Designing a minibinder against a halobacterial bifunctional nuclease family protein

The binder covers a stretch of target surface made of helices, strand edges and loops, where acidic side chains lie among nonpolar patches and exposed backbone. The target is a bifunctional nuclease family protein from Halobacteria, possibly a single domain of it.

Target sequence: MLNARIKGVGAAGDDAHAVVVEAGDRYLPIMITGDQARSIQVGVSDETFERPLTHDLLLNTVNEMGGAVDRIVIDDLMNGTFYAKVHVERYDGGEREEFTIDARPSDAAALATRTECPIEVAENVMEEAGRTEDEIEFRDI

Starting binder, 65 residues: SMMRRQKAIHKFHVFLKRVQEGELSYDEALEIALIFMKEFKEVGSELWYNWAKDVYEEVLKEKNQ

In silico complex, binder last:
């Protein structure tokens, strides 16, 4: 697993959006919707709202049940589709309980930007779809 | 803000793991637990405040053994 961060979200052509995940000197552009990009950007900017967005409601629910997001992982790429996992931990009577939850990369990123949890990318995903800085600036953002 | 609370909860989770793994001295763990108690009181999270307090009390008991 490679340690990563959200570099940002942006337009990827007409009406297309991407989230860019950075690990070392390589970048992973993942195509997302405009609404997904908006939610990730809210997490990045740490803006205050009167009413929580769906991702905030989800985290509040997890937290009120005694859980916390531990990390997110972009762990697979299959037929052009990226897959992610959200790792959640919960403490119950001194026992640690662990959950691995399937998620879209966009939703995982939205949770990570809000919690500042670690982000990981599988090495084979970065090897298959990773881009250099020059490639990302000319082609995807 | 609610993201302040969300970030504090994740950081507290990391702290719990460090305590369980023995990465902190008793005095370090006590000081950090007090910081989290103050943070959770300020953001209004009774559940996480009580957990931070329980950690403080458990570490204090172990230090005094």
């Amino acid at each position: 697993m490679l340690n990563a961060r959200i570099k940002g979200v942006g337009a990827a052509g007409d009406d297309a959006h991407a989230v860019v995940v950075e690990a070392g000197d390589r970048y992973l552009p993942i195509m997302i919707t405009g609404d997904q990009a908006r939610s990730i950007q809210v997490g990045v900017s740490d803006e205050t709202f009167e009413r929580p967005l769906t991702h905030d409601l989800l985290l509040n629910t997890v937290n009120e049940m005694g859980g916390a997001v531990d990390r997110i992982v972009i762990d697979d790429l299959m037929n052009g589709t990226f897959y992610a996992k959200v790792h959640v931990e919960r403490y119950d009577g001194g026992e640690r309980e662990e959950f691995t939850i399937d998620a879209r990369p966009s939703d995982a990123a939205a949770l990570a930007t809000r919690t500042e949890c670690p982000i990981e990318v599988a090495e084979n995903v970065m090897e298959e779809a990773g881009r250099t800085e020059d490639e990302i600036e000319f082609r995807d953002i | 803000s609610m993201m302040r609370r969300q970030k504090a909860i994740h950081k507290f989770h990391v702290f719990l793991k460090r305590v369980q793994e023995g990465e902190l001295s008793y005095d370090e763990a006590l000081e950090i637990a007090l910081i989290f108690m103050k943070e959770f009181k300020e953001v209004g999270s009774e559940l996480w405040y009580n957990w931070a307090k329980d950690v403080y009390e458990e570490v204090l008991k172990e230090k005094n053994q």

The binder's first helix runs from the target's Asp46 and Asp56, past Leu59 and Arg114, to Asp70, Glu89 and Tyr91. Its third helix rests near the target's Asn63 and Gly66. All structures and binding outcomes here are computational estimates, and none has been measured. Mutated residues always belong to the binder, and the partners they touch belong to the target.

1. Leu16→Lys replaces a leucine that rests on the target's Tyr91. Judged against the starting design, it confers no predicted change in binding. Lysine also lies against Tyr91, probably because its hydrocarbon stem can stand in for leucine. It is not kept.

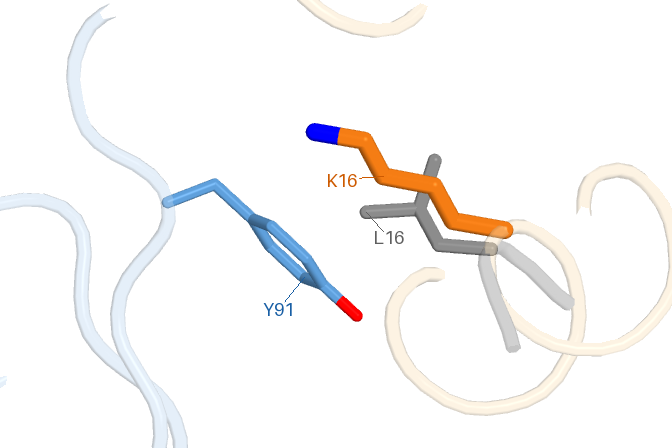
Leu16→Lys beside Tyr91, with the old side chain gray, the new one orange and target residues blue. These views use one predicted model apiece and draw its polar contacts as dashes; the discussion ignores those that don't recur across predictions.

2. Arg5→Lys shortens a side chain that hydrogen-bonds to Asn60. Against the starting design, predicted binding is a tie. Lysine only grazes Asn60 and Glu64, suggesting that the hydrogen bond contributes little. Arg5 stays.

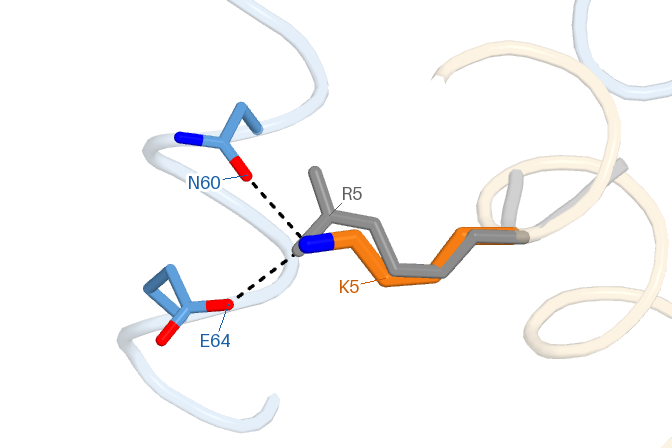
Arg5→Lys near the target's Asn60 and Glu64.

3. Lys7→Met removes a charge that pairs with Asp46 and Glu116, on a side chain that also lies along Arg114 and Thr115. Introducing it is predicted to lower binding. The variant cannot be placed on the target with confidence, so its contacts are unknown, but losing a positive charge between two carboxylates is a plausible cause. Lys7 stays.

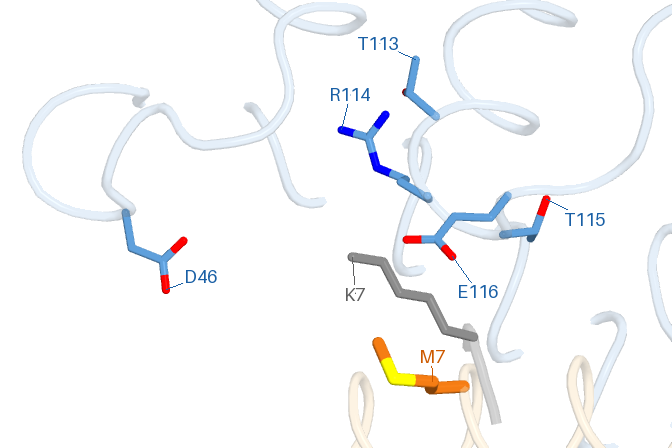
Lys7→Met with the target's Asp46, Arg114, Thr115 and Glu116.

4. Met2→Leu alters a residue touching Pro52 and Asp56. In this variant, modelled recognition of the target is intact. Leucine reaches only Asp56, so the Pro52 contact seems dispensable. The starting design remains the best so far.

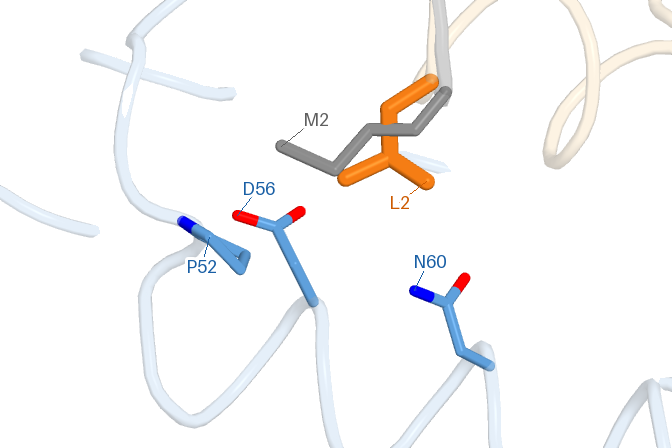
Met2→Leu near the target's Pro52 and Asp56.

5. Met2→Tyr + His13→Phe + Lys17→Arg changes three sites. Met2 touches Pro52 and Asp56, His13 hydrogen-bonds to Asp70 and Glu89, and Lys17 forms salt bridges with the same pair. I'd call the combination a predicted winner, and it becomes the best design so far. Tyr2 adds contact with Thr48 and a hydrogen bond to the Phe49 backbone. Phe13 gives up hydrogen bonding and spreads over Gly67, Ala68 and Glu89 through Tyr91. Arg17 keeps both salt bridges, still near the like-charged Arg96. The added aromatic surface may help, but no single mutation can take the credit.

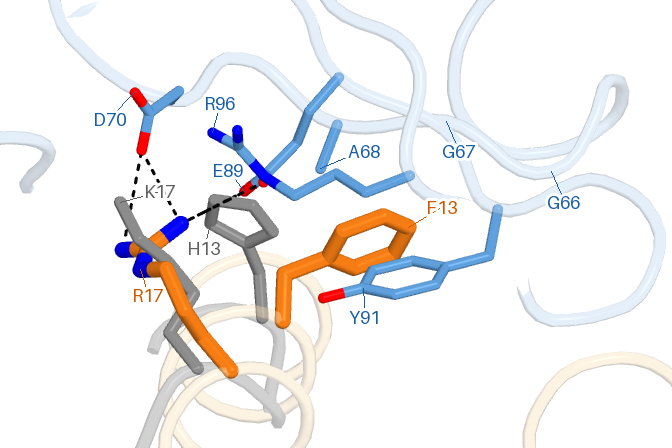
His13→Phe and Lys17→Arg among the target's Gly67, Ala68, Asp70, Glu89, Tyr91 and Arg96.

6. Leu16→Ile reshapes the side chain resting on Tyr91. Judged against the best design so far, it leaves computed binding about the same. Isoleucine keeps that contact, as lysine did, so the site appears undemanding. Leu16 stays.

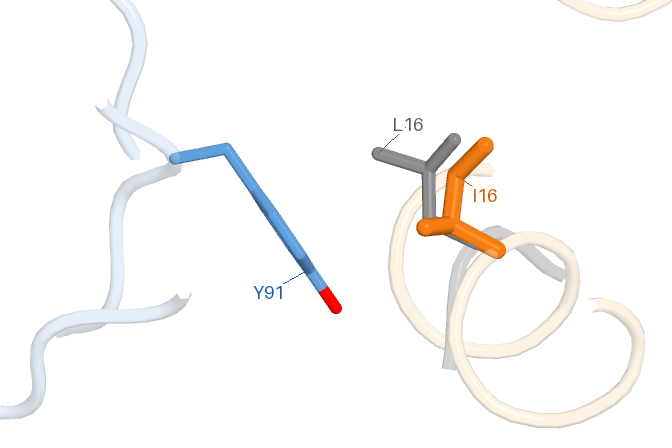
Leu16→Ile beside the target's Tyr91.

7. Phe13→Thr removes the ring covering Gly67, Ala68 and Glu89 through Tyr91. Against the best design so far, the prediction is a tie. Threonine touches Glu89 and Tyr91 and hydrogen-bonds to Glu89, perhaps making up for its smaller surface. A ring seems optional here, though Phe13 is retained.

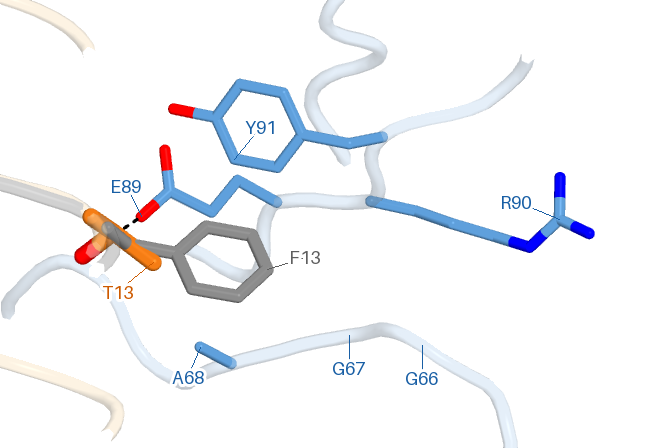
Phe13→Thr with the target's Gly67, Ala68, Glu89 and Tyr91.

8. Gln6→Phe replaces a polar residue that touches Leu59 and hydrogen-bonds to Asn60. Introducing it is predicted to raise binding greatly, making this the best design so far. The ring contacts Asp56, Leu59, Asn60, Arg114 and Thr115, while the binder gains hydrogen bonds from Tyr2 to Asp56 and from Lys7 to the Arg114 backbone. Phenylalanine probably fills a hollow lined by leucine and the carbon portions of polar residues, which outweighs glutamine's hydrogen bond.

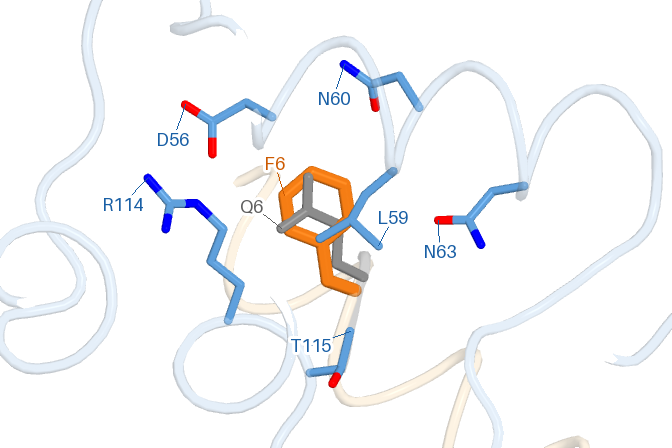
Gln6→Phe among the target's Asp56, Leu59, Asn60, Arg114 and Thr115.

9. Ser1→Thr + Arg5→Asn + Leu16→Ile alters residues that respectively brush Thr48, hydrogen-bond to Asn60 and rest on Tyr91. In this variant, predicted recognition is far poorer than in the best design so far, and it is dropped. Ile16 still meets Tyr91, but Thr1 and Asn5 make no lasting contact, and the binder's Tyr2 loses Thr48 and Phe49. Since Leu16→Ile alone was neutral earlier, a disturbance at the start of the helix seems likelier, though positions 1 and 5 cannot be separated.

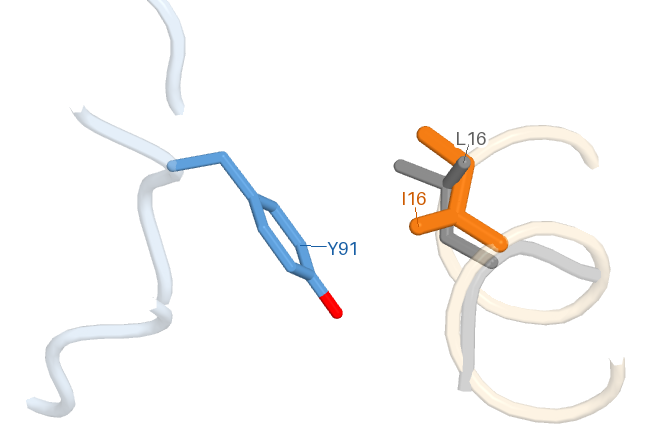
Leu16→Ile, one of this variant's mutations, beside the target's Tyr91.

10. Ser1→Gly + Met3→Phe + Phe6→Leu changes the serine near Thr48, the methionine on Val42, Asp46, Thr48 and Arg114, and the ring seated by Leu59. I'd call it a heavy loser for predicted binding, so the best design so far stands. Gly1 grazes Asp46, Phe3 extends to Gly43 and Asp56, and Leu6 reaches only Leu59 and Arg114. The binder's Tyr2 trades Phe49 and Asp56 for Asp46 and Glu47. Underfilling the hollow and shifting the helix tip could both contribute.

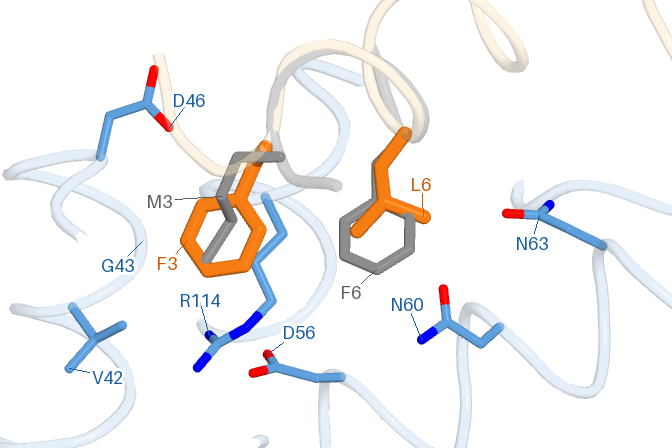
Met3→Phe and Phe6→Leu with the target's Val42, Gly43, Asp46, Asp56 and Arg114.

11. Lys7→His replaces the lysine that now pairs with Asp46, hydrogen-bonds to the Arg114 backbone and touches Thr115 and Glu116. Judged against the best design so far, it confers sharply diminished binding in the model. Histidine holds only Glu116, with a hydrogen bond. Like methionine, it carries little or no charge, which suggests that this acidic site needs a cation. Lys7 stays.

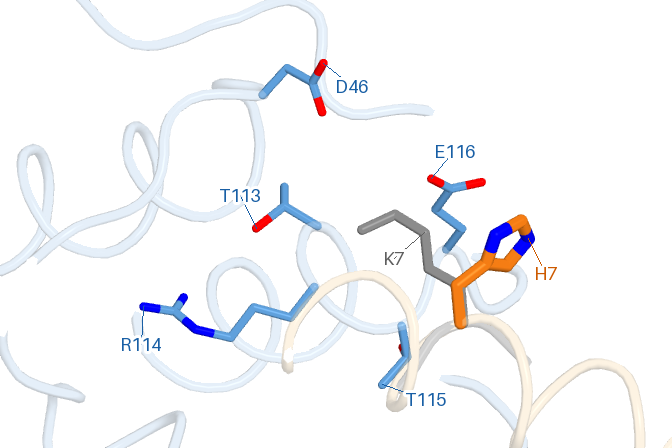
Lys7→His with the target's Asp46, Arg114, Thr115 and Glu116.

12. Met3→Ile + Phe6→Trp + Arg17→Asn changes both residues that pack against Arg114, along with the arginine bridging Asp70 and Glu89. The predicted advantage goes to the best design so far, by a wide margin. Ile3 keeps only Val42 and Asp46, Trp6 hydrogen-bonds to Asn60 but misses Thr115, and Asn17 loses both salt bridges. The binder's Tyr2 also loses both hydrogen bonds. The larger ring may fit poorly, but its effect is not isolated.

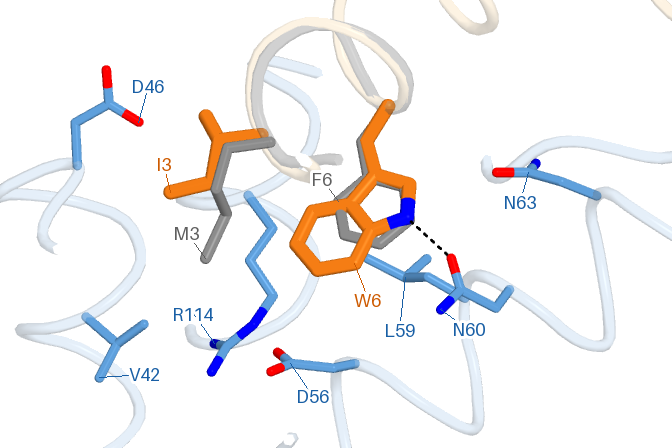
Phe6→Trp and Met3→Ile with the target's Val42, Asp46, Leu59, Asn60 and Arg114.

13. Arg17→Ser removes the side chain that pairs with Asp70 and Glu89. Introducing it is expected to leave binding intact, and it is not adopted. Serine merely brushes Tyr91. The lost salt bridges may have been worth little because the target's Arg96 repels a nearby positive charge. This also points toward positions 3 and 6 as the trouble in variant 12.

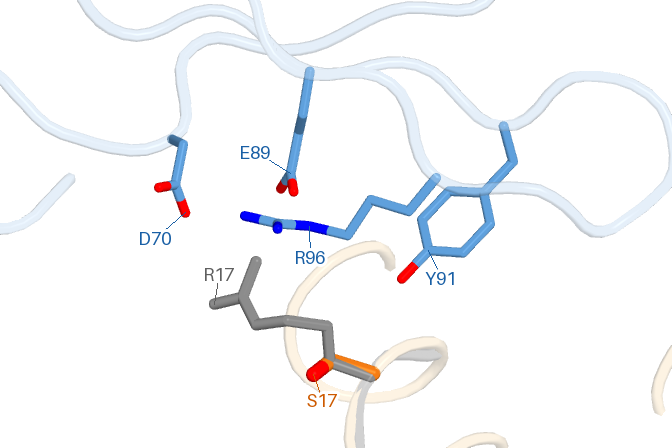
Arg17→Ser near the target's Asp70, Glu89, Tyr91 and Arg96.

14. Phe6→Met puts a flexible chain in place of the ring contacting Asp56, Leu59, Asn60, Arg114 and Thr115. In this variant, computed recognition is much poorer, and Phe6 stays. Methionine reaches only Asp56 and Leu59, and the binder's Tyr2 and Lys7 lose their hydrogen bonds to the target's backbone. Being nonpolar is apparently not enough.

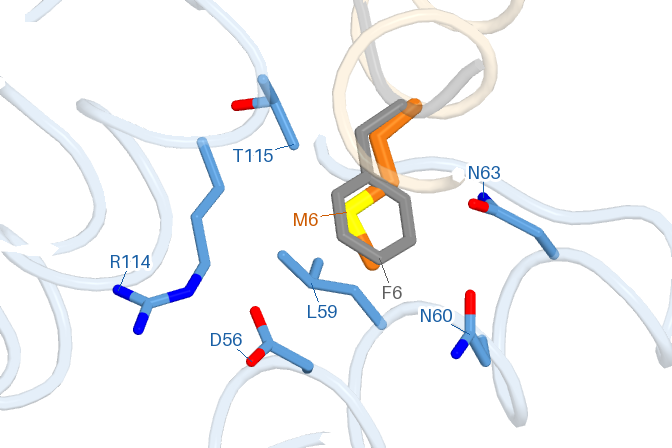
Phe6→Met among the target's Asp56, Leu59, Asn60, Arg114 and Thr115.

15. Phe6→Ile swaps the same ring for a short, branched side chain. I'd call it a loser for predicted binding, by a large margin, so Phe6 stays again. Isoleucine touches just Leu59 and Thr115. Like methionine, it covers only part of the hollow, suggesting that a broad, flat ring is needed to span it.

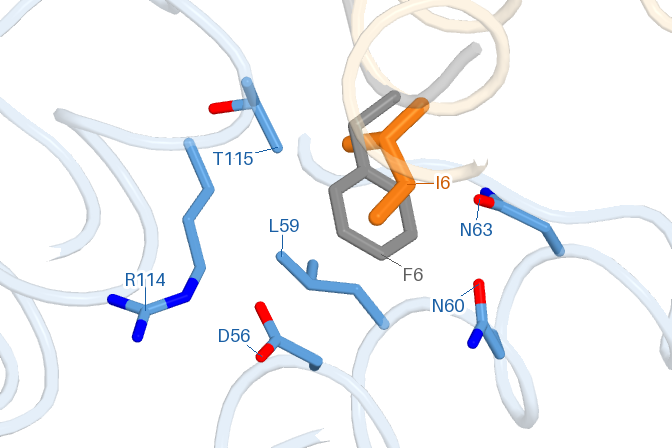
Phe6→Ile among the target's Asp56, Leu59, Asn60, Arg114 and Thr115.

16. Trp48→Tyr shrinks a third-helix ring that lies on Asn63 and Gly66. Judged against the best design so far, it confers improved predicted binding and is kept. Tyrosine touches Asn63 and hydrogen-bonds to its backbone, while the binder's Leu47 meets Glu64. The smaller ring may sit more comfortably, but the starting design had these contacts too, so they do not fully explain the gain.

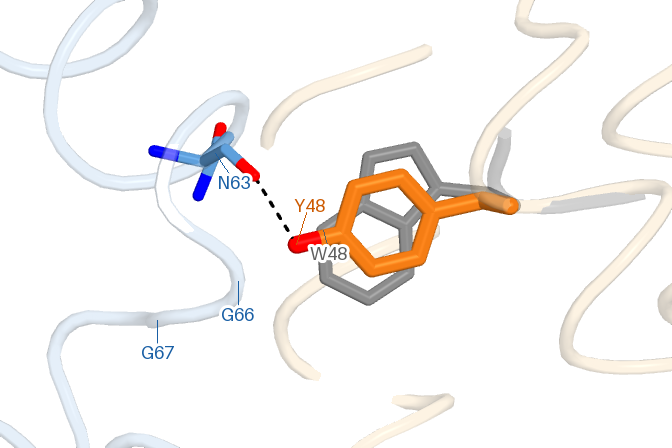
Trp48→Tyr with the target's Asn63, Gly66 and Gly67.

The best design overall carries Met2→Tyr + Gln6→Phe + His13→Phe + Lys17→Arg + Trp48→Tyr. Its interface is modelled with confidence, and its predicted binding is far better than that of the starting design.

Final binder: SYMRRFKAIHKFFVFLRRVQEGELSYDEALEIALIFMKEFKEVGSELYYNWAKDVYEEVLKEKNQ

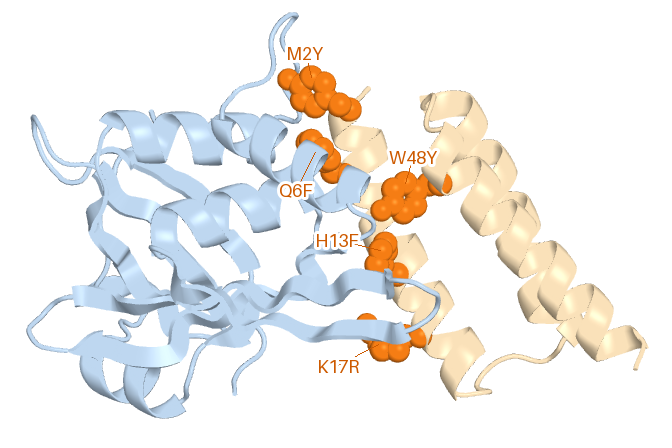
The final complex, with the target pale blue, the binder pale orange and side chains that differ from the start as orange spheres.

The predictions favor a binder anchored by the early turns of its first helix. Position 6 wants phenylalanine, spanning the target's Asp56, Leu59, Asn60, Arg114 and Thr115. Position 7 wants a long, positive side chain, here lysine, beside the target's Asp46 and Glu116. On the third helix, position 48 favors tyrosine over tryptophan against the target's Asn63. The binder's Tyr2 and Met3 are worth preserving, though the evidence for them comes from combined mutations. Positions 13, 16 and 17 are more forgiving, and position 5 accepts lysine as well as arginine. The predictions argue against glutamine or aliphatic residues at position 6, against removing the charge at position 7, and against changes that pull Tyr2 away from the target's Phe49 backbone.